# Side-chain swaps in an antibody Fv against a bacterial sugar phosphate isomerase/epimerase

Target sequence: MPKRKQMLHILKTPTDDLQRTFMYALSLGYSCLQIPLFEMEGEAPDYDELIDLIFDFDEVICWW

Starting Fv: VH: QVQLQQSGPRLVRPSQTLSLTCAISGDSSSIRYFPWSWIRQSPSRGLEWLGRTGAYYPWYNDYAVSVKSRITVNPDTSRNQFTLQLNSVTPEDTALYYCARGGFPVVDLGIWGQGTLVTVSS VL: QSALTQPASVSGSPGQSITISCTGTSSDFGGRLLFSWYQQHPDKAPKVLLYERRPRKSGVSSRFSGSKSGNTASLTISGLQAEDQADYHCSSLDDDFLVVFGGGTKLTVL

Folding the sequences together gives this model.
């Protein structure tokens, strides 16, 4: 299989051990990208870019 | 303000393991919440991203295909640092090594260490 | 296996505008080409200038702007100044979200 499905994890706050366990289980078989929105240095997030990313992924999971 | 300070040996013999450390200051919780990368630079290959440890271990450790069989990047949350280990080095691994923090958006390596020139030679 | 292709060098005179290109292939990026640009002066670490959809990072001169068409990103520097003489690197993500860099472009200000 030359391409795996792609999963986006959006992190609004720091995760705990239980959340990381779920993240691992949910991510099996995916190419995953993680975006920590908390404590962004220097600038607010570019929400237009984030929206475009969301629509380009097969699955999107937000953690809080 | 977050700053990255690198340390490690500057001379490594062929077949040994190259080990570098990147210490993070200015943010006591930073290591767990951002992706952290190692990059090297040589005249023959330019900038070469080697790998990262994701803040949200275990599946977010990603390595460049060229080094995947020899590389490990490990976070150390207790010391607020992360390390590079590159096994079985050859003279081709001679390069200027950088650590960096990846931020949002996804290709943004926004904070870089000072660089460590590592020579692999007998 | 995939590389981002940049010209090896470009040059311009003070006050001119120049453009540096960075081209990938669609097979390497899953139809998603998210580019960043870095400036590197001699003996210094690279400094991020901008990424797709934002022309520059905070604290970077408005003379730097970026654009994309198909698989090609372009960095434009207007009003060239002597301090713009540096190496410029593009980067992107492949389909597995591994970082790739272009070969770099040396900008000479004449």
């Amino acid at each position: 299989m030359p391409k795996r499905k792609q999963m986006l994890h959006i992190l609004k706050t720091p995760t705990d051990d239980l959340q990381r366990t779920f993240m691992y289980a949910l991510s099996l078989g995916y190419s995953c990208l993680q975006i920590p929105l908390f404590e962004m240095e220097g600038e607010a997030p570019d929400y237009d870019e984030l929206i475009d990313l969301i629509f380009d992924f097969d699955e999107v999971i937000c953690w809080w | 303000q977050v700053q990255l300070q690198q340390s490690g040996p500057r001379l490594v013999r062929p077949s040994q393991t190259l080990s570098l450390t990147c210490a993070i200051s200015g943010d006591s919780s930073s290591i767990r919440y951002f992706p952290w990368s190692w990059i090297r630079q040589s005249p023959s290959r330019g900038l070469e991203w080697l790998g990262r440890t994701g803040a949200y271990y275990p599946w977010y450790n990603d390595y460049a295909v060229s080094v995947k069989s020899r590389i490990t990047v490990n976070p150390d949350t207790s010391r607020n640092q992360f390390t590079l280990q590159l096994n079985s080095v050859t003279p081709e691994d001679t390069a200027l090594y950088y650590c960096a923090r990846g931020g949002f958006p996804v290709v943004d390596l926004g904070i870089w260490g000072q660089g460590t020139l590592v020579t692999v030679s007998s | 296996q995939s590389a981002l292709t940049q010209p090896a060098s470009v040059s311009g005179s003070p006050g001119q505008s120049i453009t540096i290109s960075c081209t990938g292939t669609s097979s390497d990026f899953g139809g998603r080409l998210l580019f960043s640009w870095y400036q590197q002066h001699p003996d210094k670490a690279p400094k991020v200038l901008l990424y797709e959809r934002r022309p520059r990072k905070s604290g970077v001169s408005s003379r730097f702007s970026g654009s994309k068409s198909g698989n090609t990103a372009s960095l434009t520097i207007s009003g060239l100044q002597a301090e713009d003489q540096a190496d410029y690197h593009c980067s992107s993500l492949d389909d597995d979200f591994l970082v790739v860099f272009g070969g770099g472009t040396k900008l000479t200000v004449l």

The target is a bacterial sugar phosphate isomerase/epimerase, or possibly one domain of it. The site spans strands, helices and loops, with hydrophobic residues such as Leu11, Met23, Ile35 and Met40 alongside charged ones such as Arg4 and Glu43.

Binder residues carry H: for the heavy chain or L: for the light chain, and target residues have no prefix. Numbering runs sequentially along each chain and follows no antibody scheme. All structures and outcomes here are computed predictions, not measurements. Each variant makes one swap in the reference, meaning the best design so far, and is compared with it.

## H:Tyr57Phe

In the starting Fv, H:Tyr57 of CDR-H2 only grazes Arg20. Is removing its hydroxyl bad news for predicted binding?

No, it's good news, and this variant becomes the reference. The pose shifts, the phenylalanine settles against Leu11, Met23 and Gln34, and H:Tyr33 gains a hydrogen bond to the Thr15 backbone. A plain aromatic ring probably suits this largely nonpolar patch better.

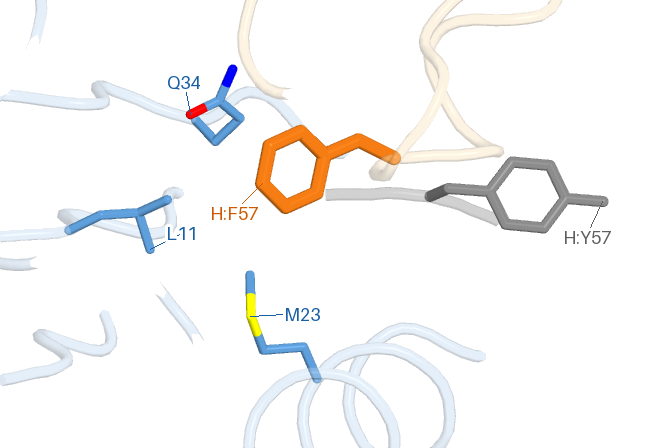
H:Tyr57Phe, with the old side chain in gray, the new one in orange, and target residues Leu11, Met23 and Gln34 in blue. Only one of the repeated predictions is pictured each time, with dashes for its possible hydrogen bonds; the discussion ignores those that don't recur across predictions.

## H:Phe57Met

H:Phe57 now rests on Leu11, Met23 and Gln34. What is the expected affinity change with methionine here?

A decrease. In a shifted pose, methionine keeps Met23 and Gln34 but trades Leu11 for His9, and H:Tyr33 loses its bond to Thr15. A flexible chain seems a poor substitute for a rigid ring, even when both are hydrophobic.

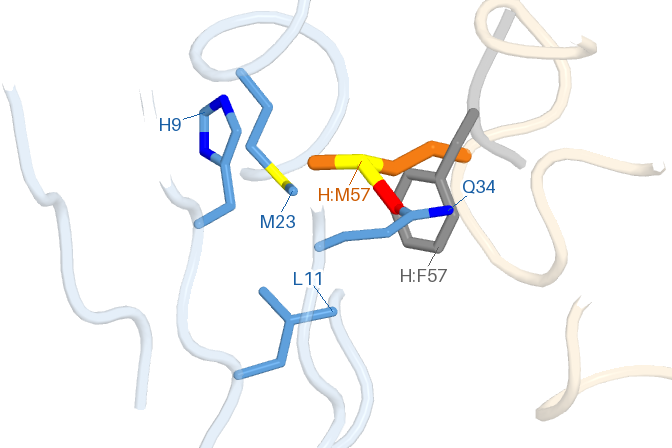
H:Phe57Met beside His9, Leu11, Met23 and Gln34.

## H:Ser29His

H:Ser29 in CDR-H1 hydrogen-bonds to Glu39. Is the Fv a worse binder than the reference with histidine in its place?

Yes, it is predicted to bind worse. Histidine finds no lasting partner, and H:Arg32 comes close to the similarly charged Arg20. The bulkier ring probably cannot reproduce the small hydroxyl's bonding geometry.

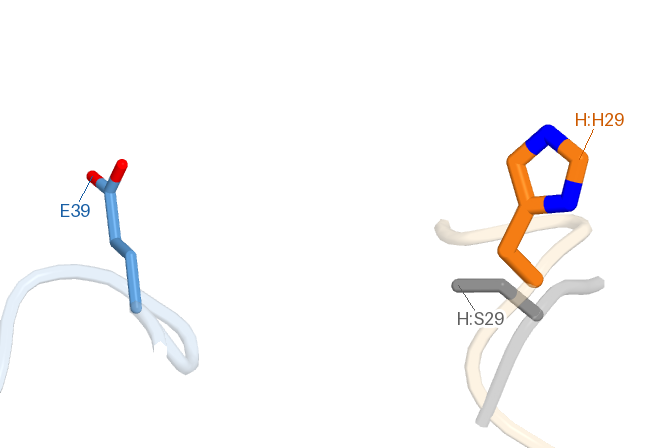
H:Ser29His with Glu39.

## H:Phe57Ser

Serine replaces the ring that lies on Leu11, Met23 and Gln34. How does this alter the way the Fv recognises the target?

Modelled recognition worsens. The pose moves, serine merely brushes Tyr24, and H:Tyr33 lets go of Leu11, Thr15 and Pro36. Serine is likely too small and polar to cover the patch.

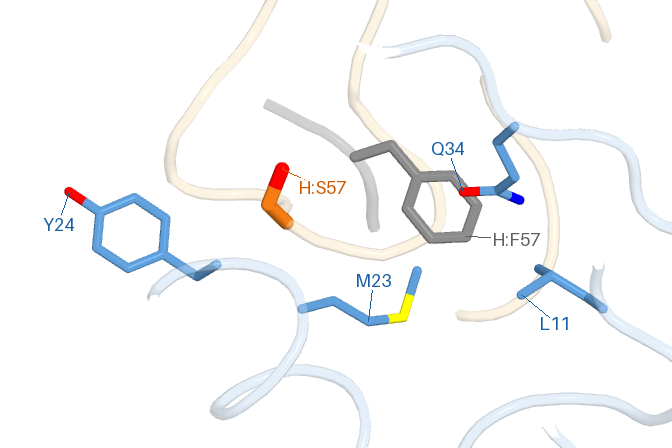
H:Phe57Ser among Leu11, Met23, Tyr24 and Gln34.

## H:Gly103Leu

H:Gly103 in CDR-H3 makes glancing contact with Met40. What is the net effect on binding of putting leucine here?

A predicted net loss. Leucine makes no stable contact, while H:Tyr33 loses its packing on Leu11, Pro36 and Glu39. The added bulk may disturb the loop without offering anything in return.

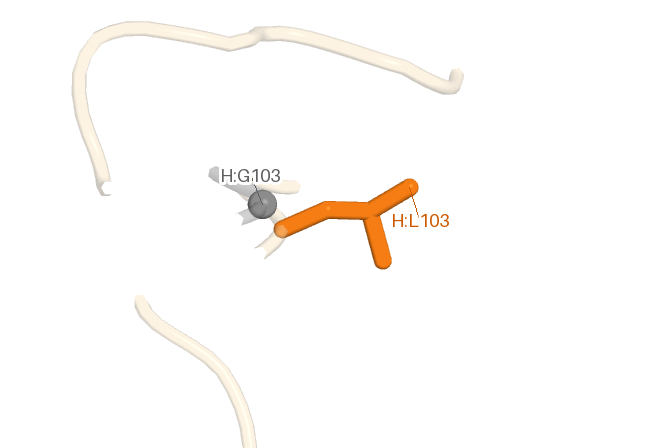
H:Gly103Leu, with the old binder laid onto the new pose.

## H:Arg32Gly

H:Arg32 in CDR-H1 has no persistent target contact in the reference. Does swapping it for glycine enhance binding?

Yes, it enhances predicted binding, and the swap is carried forward. Glycine has no steady contact either, but H:Trp59 gains packing on Arg20 and H:Tyr33 trades several contacts for one with Met40. Removing a positive charge that can approach Arg20 may help, though the contacts do not settle the cause.

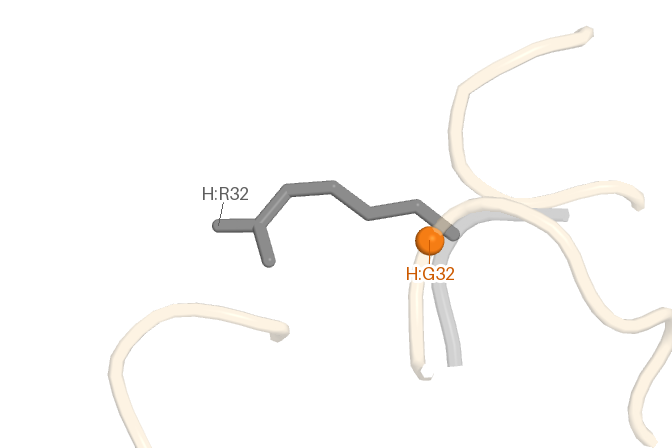
H:Arg32Gly, with no target residue close enough to draw.

## H:Phe104Leu

H:Phe104 in CDR-H3 sits against Pro36 and Met40. Is leucine here bad news for binding?

Yes, the prediction is bad news. Leucine holds on to Pro36 but not Met40, which also slips away from H:Tyr33 and H:Phe34. The smaller side chain apparently spans less of this hydrophobic surface.

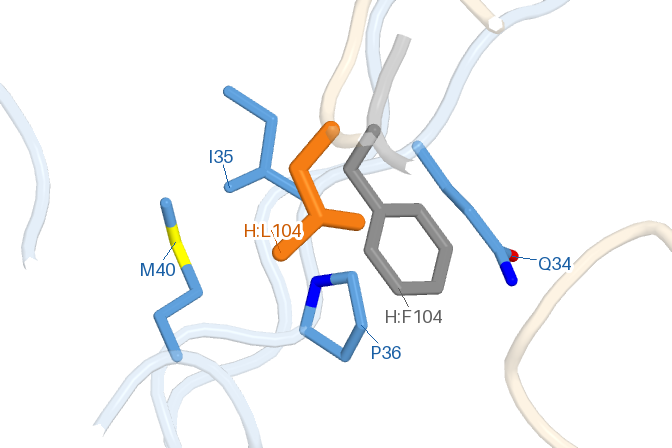
H:Phe104Leu beside Gln34, Ile35, Pro36 and Met40.

## H:Trp59Gln

H:Trp59 in CDR-H2 covers Arg20, Met23, Tyr24, Ser27 and Cys32. What affinity change is expected for the glutamine variant?

A decrease. The pose shifts, leaving glutamine in faint contact with Leu28. The broad indole probably provides a platform for the target's helix that a slim, polar amide cannot.

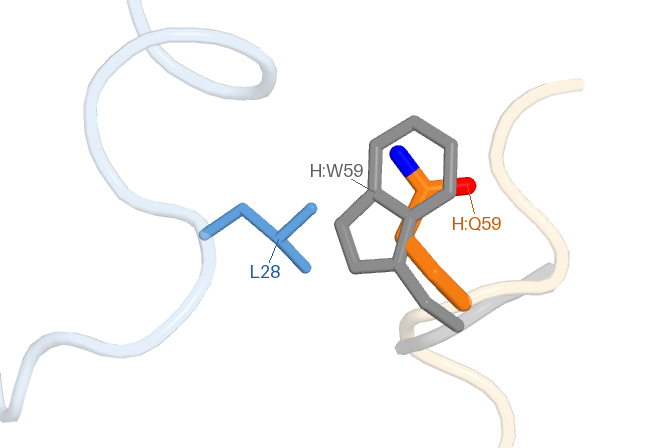
H:Trp59Gln near Leu28, with the old binder laid onto the new pose.

## H:Gly102Pro

H:Gly102 in CDR-H3 has no steady partner on the target. Is the proline variant a worse binder than the reference?

No, it is predicted to bind far better, and it becomes the reference. Proline itself only skims Met40, but the pose shifts, with H:Tyr33 packing against Leu11 and Thr15 and H:Phe34 against Pro36. Because proline restricts the backbone, it may hold the loop in a shape that seats other residues well.

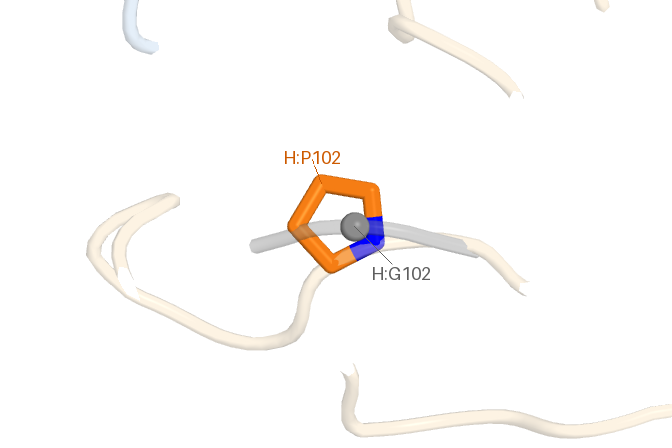
H:Gly102Pro, with the old binder superimposed on the new pose.

## H:Phe104Ser

H:Phe104 now nestles among Ile35, Leu37, Met40, Pro45 and Leu50. How does serine here alter recognition of the target?

Predicted recognition worsens sharply. Serine scarcely reaches Met40 and Glu49, and neighbouring H:Pro105 loses Leu53. As with leucine, the likely problem is a hydrophobic surface left short of a large partner.

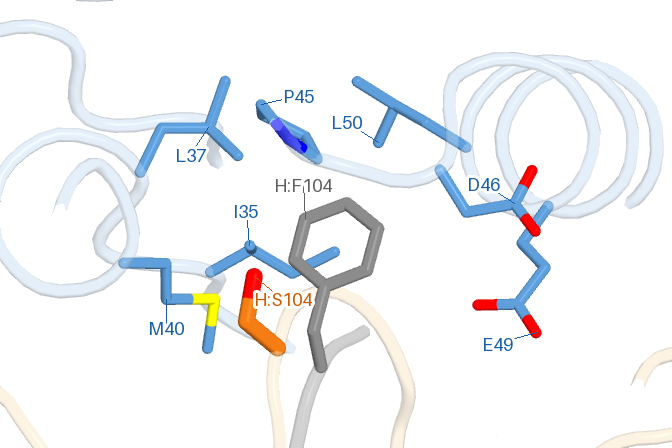
H:Phe104Ser with Ile35, Leu37, Met40, Pro45, Asp46, Glu49 and Leu50.

## H:Phe57Tyr

In this reference, H:Phe57 contacts Arg20, Met23 and Gln34. What is the net effect on binding of restoring the hydroxyl?

A large net loss in computed binding. Tyrosine keeps those partners and adds a hydrogen bond to Thr15, but H:Tyr33 loses its own bond to that residue's backbone and its packing on Leu11 and Thr15. The two tyrosines may compete, so a new hydrogen bond can cost more than it brings.

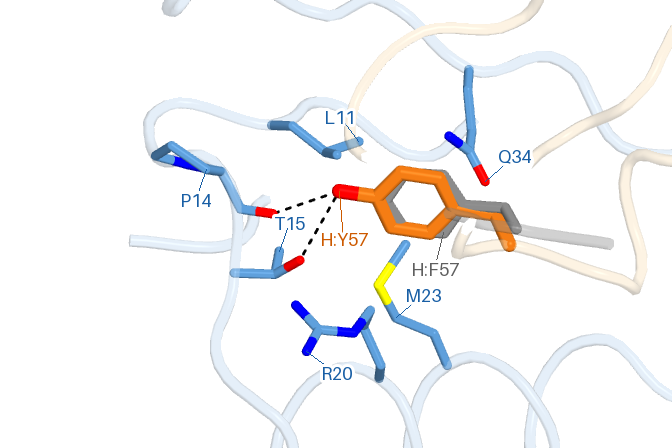
H:Phe57Tyr with Leu11, Pro14, Thr15, Arg20, Met23 and Gln34.

## H:Ser28Lys

H:Ser28 in CDR-H1 makes no sustained target contact. Does the lysine variant enhance binding?

No, predicted binding is essentially unaltered, and the reference stays. Lysine finds no stable partner either, which suggests that this position lies outside the working interface.

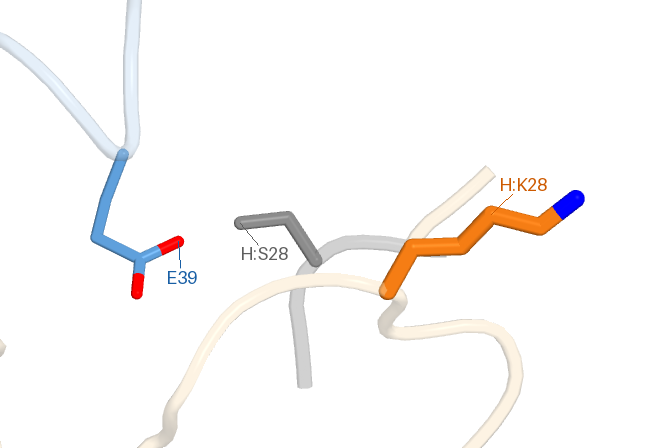
H:Ser28Lys, shown with Glu39.

## H:Gly103Gln

H:Gly103, now next to a proline, still just grazes Met40. Is glutamine here bad news for binding?

Yes, it's bad news for predicted binding. Glutamine only brushes Met40 and Glu43, while H:Tyr60 loses its packing on Cys32 and its bond to Gln34. Since leucine also fares worse, the loop may need glycine's small size or backbone freedom.

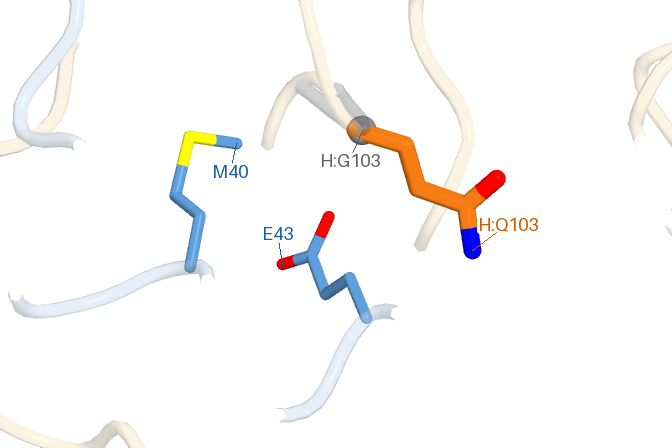
H:Gly103Gln near Met40 and Glu43.

## H:Phe57Ser alongside H:Gly32 and H:Pro102

Serine again replaces H:Phe57, whose partners are now Arg20, Met23 and Gln34. What is the expected affinity change in this setting?

A large decrease. Serine has no lasting hold on the target, H:Trp59 loses Arg20, and H:Tyr60 loses Cys32. The ring seems to support its CDR-H2 neighbours as well as making contacts of its own.

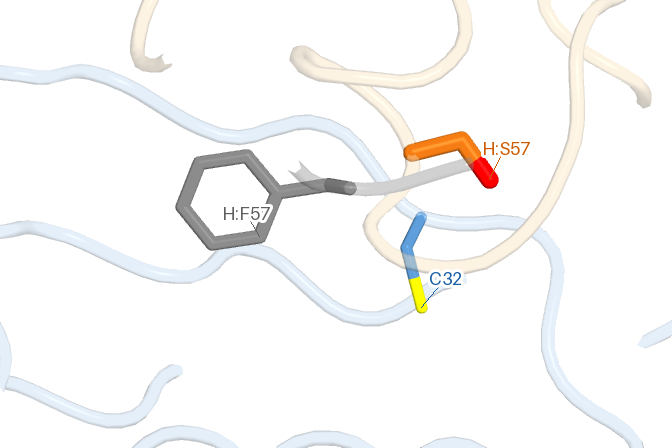
H:Phe57Ser near Cys32, with the old binder laid onto the new pose.

## H:Tyr60Arg

H:Tyr60 in CDR-H2 lies against Cys32 and Gln34 and hydrogen-bonds to the latter. Is the Fv a worse binder with arginine here?

Yes, it is modelled to bind worse. Arginine gives up those contacts and sits near Arg4, while H:Phe57 loses Met23 and Gln34. Lost packing and repulsion between positive charges probably both contribute.

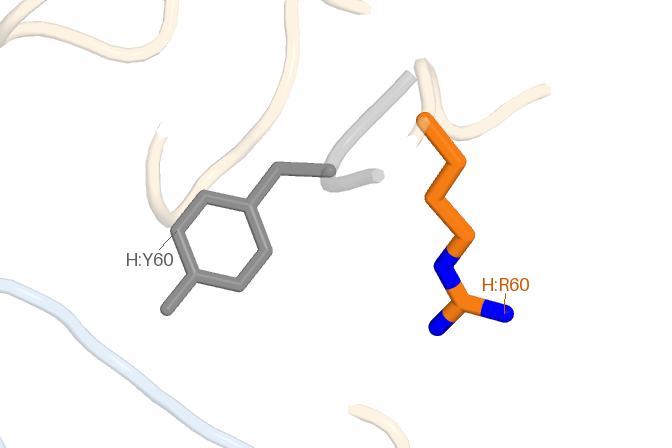
H:Tyr60Arg, with the old binder superimposed on the new pose.

## L:Asp28Glu

L:Asp28 in CDR-L1 lightly touches Lys3. How does the longer glutamate alter recognition?

Predicted recognition is about unchanged, so the swap is not kept. Glutamate touches Lys3 just as lightly, and preserving the charge at a marginal contact presumably changes little.

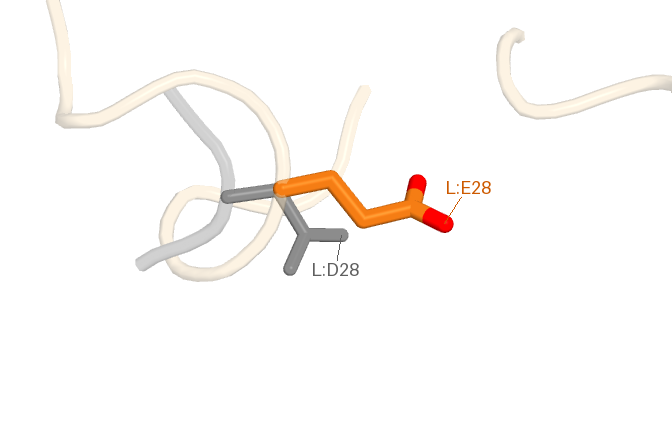
L:Asp28Glu, with no target residue near enough to show.

## H:Tyr33Phe

H:Tyr33 in CDR-H1 packs against Leu11, Pro14, Thr15 and Phe38 and hydrogen-bonds to the Thr15 backbone. What is the net effect of removing its hydroxyl?

A net loss in predicted binding. Phenylalanine retains only Pro14 and Phe38. The hydroxyl probably anchors this ring, in contrast to heavy-chain position 57, where the same swap is favored.

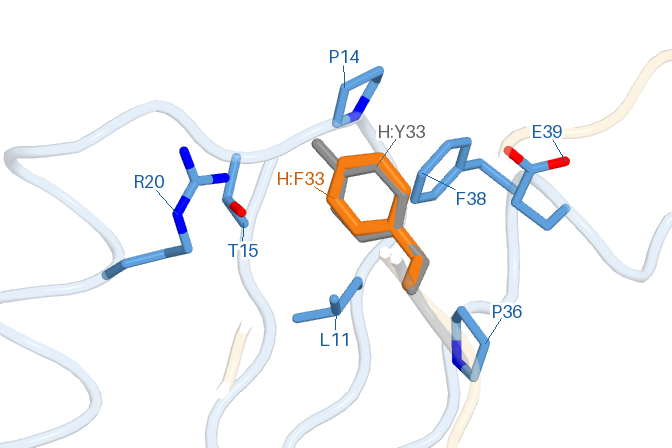
H:Tyr33Phe with Leu11, Pro14, Thr15, Arg20, Pro36, Phe38 and Glu39.

## L:Phe97Ile

L:Phe97 in CDR-L3 rests on the target's Gln6, Ser31, Cys32, Leu33 and Phe57. Does isoleucine here enhance binding?

No, it greatly reduces predicted binding. Isoleucine touches the same residues, so its own contacts do not explain the drop. Elsewhere, H:Trp59 loses Met23, H:Tyr60 its bond to Gln34, and L:Arg32 its packing on Gln6, hinting that the flat ring helps seat both chains.

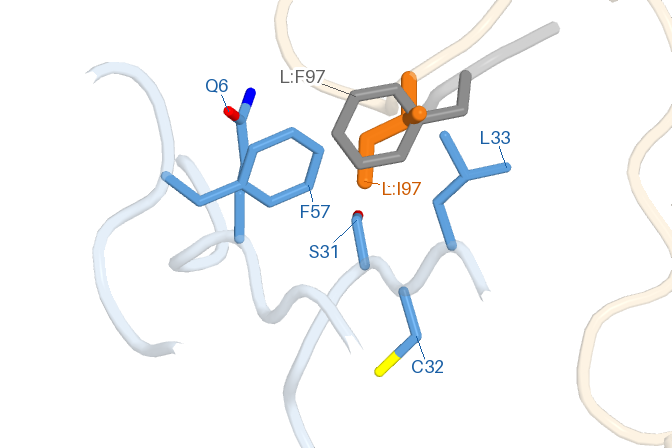
L:Phe97Ile among the target's Gln6, Ser31, Cys32, Leu33 and Phe57.

## H:Arg32Gly, H:Tyr57Phe and H:Gly102Pro together

The best design of the series carries these three swaps. It is predicted to bind far better than the starting Fv, and its interface is modelled with confidence.

Its sequence: VH: QVQLQQSGPRLVRPSQTLSLTCAISGDSSSIGYFPWSWIRQSPSRGLEWLGRTGAYFPWYNDYAVSVKSRITVNPDTSRNQFTLQLNSVTPEDTALYYCARPGFPVVDLGIWGQGTLVTVSS VL: QSALTQPASVSGSPGQSITISCTGTSSDFGGRLLFSWYQQHPDKAPKVLLYERRPRKSGVSSRFSGSKSGNTASLTISGLQAEDQADYHCSSLDDDFLVVFGGGTKLTVL

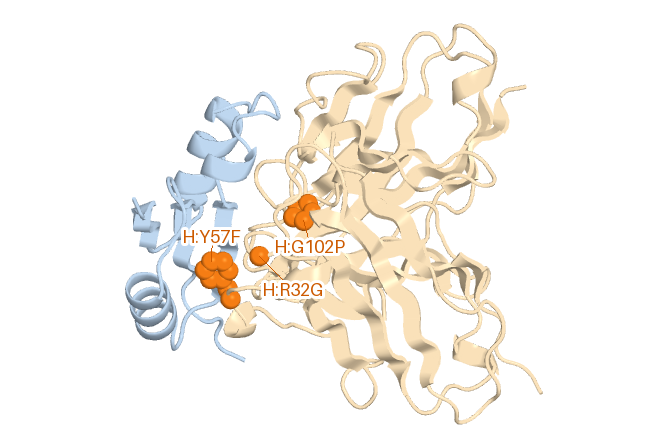
The whole complex, with the target in pale blue, the binder in pale orange, and side chains that differ from the start as orange spheres.

## What this target wants from a binder

The predictions favor an interface carried by aromatic side chains, each matched to its patch. Phenylalanine is preferred at H:57 against Met23 and Gln34, at H:104 in the hydrophobic cluster around Met40, and at L:97 on the strand from Ser31 to Leu33. Tryptophan at H:59 covers the helix bearing Arg20 and Tyr24. Tyrosine suits H:33 and H:60, where it hydrogen-bonds to Thr15 and Gln34 respectively.

Residues that hardly touch the target matter too. The predictions favor glycine at H:32 and proline followed by glycine at H:102 and H:103, the latter pair probably for loop shape. Modelled salt bridges, including H:Arg101 with Glu43, L:Arg54 with Asp46 and Asp52, and L:Asp96 with Arg4, complement the target's charges, although no variant tests them.

The predictions argue against replacing the key rings with smaller or more flexible side chains, adding a hydroxyl at H:57, enlarging H:Ser29 or H:Gly103, and placing a positive charge at H:60 near Arg4. The peripheral swaps at H:28 and L:28 make little predicted difference.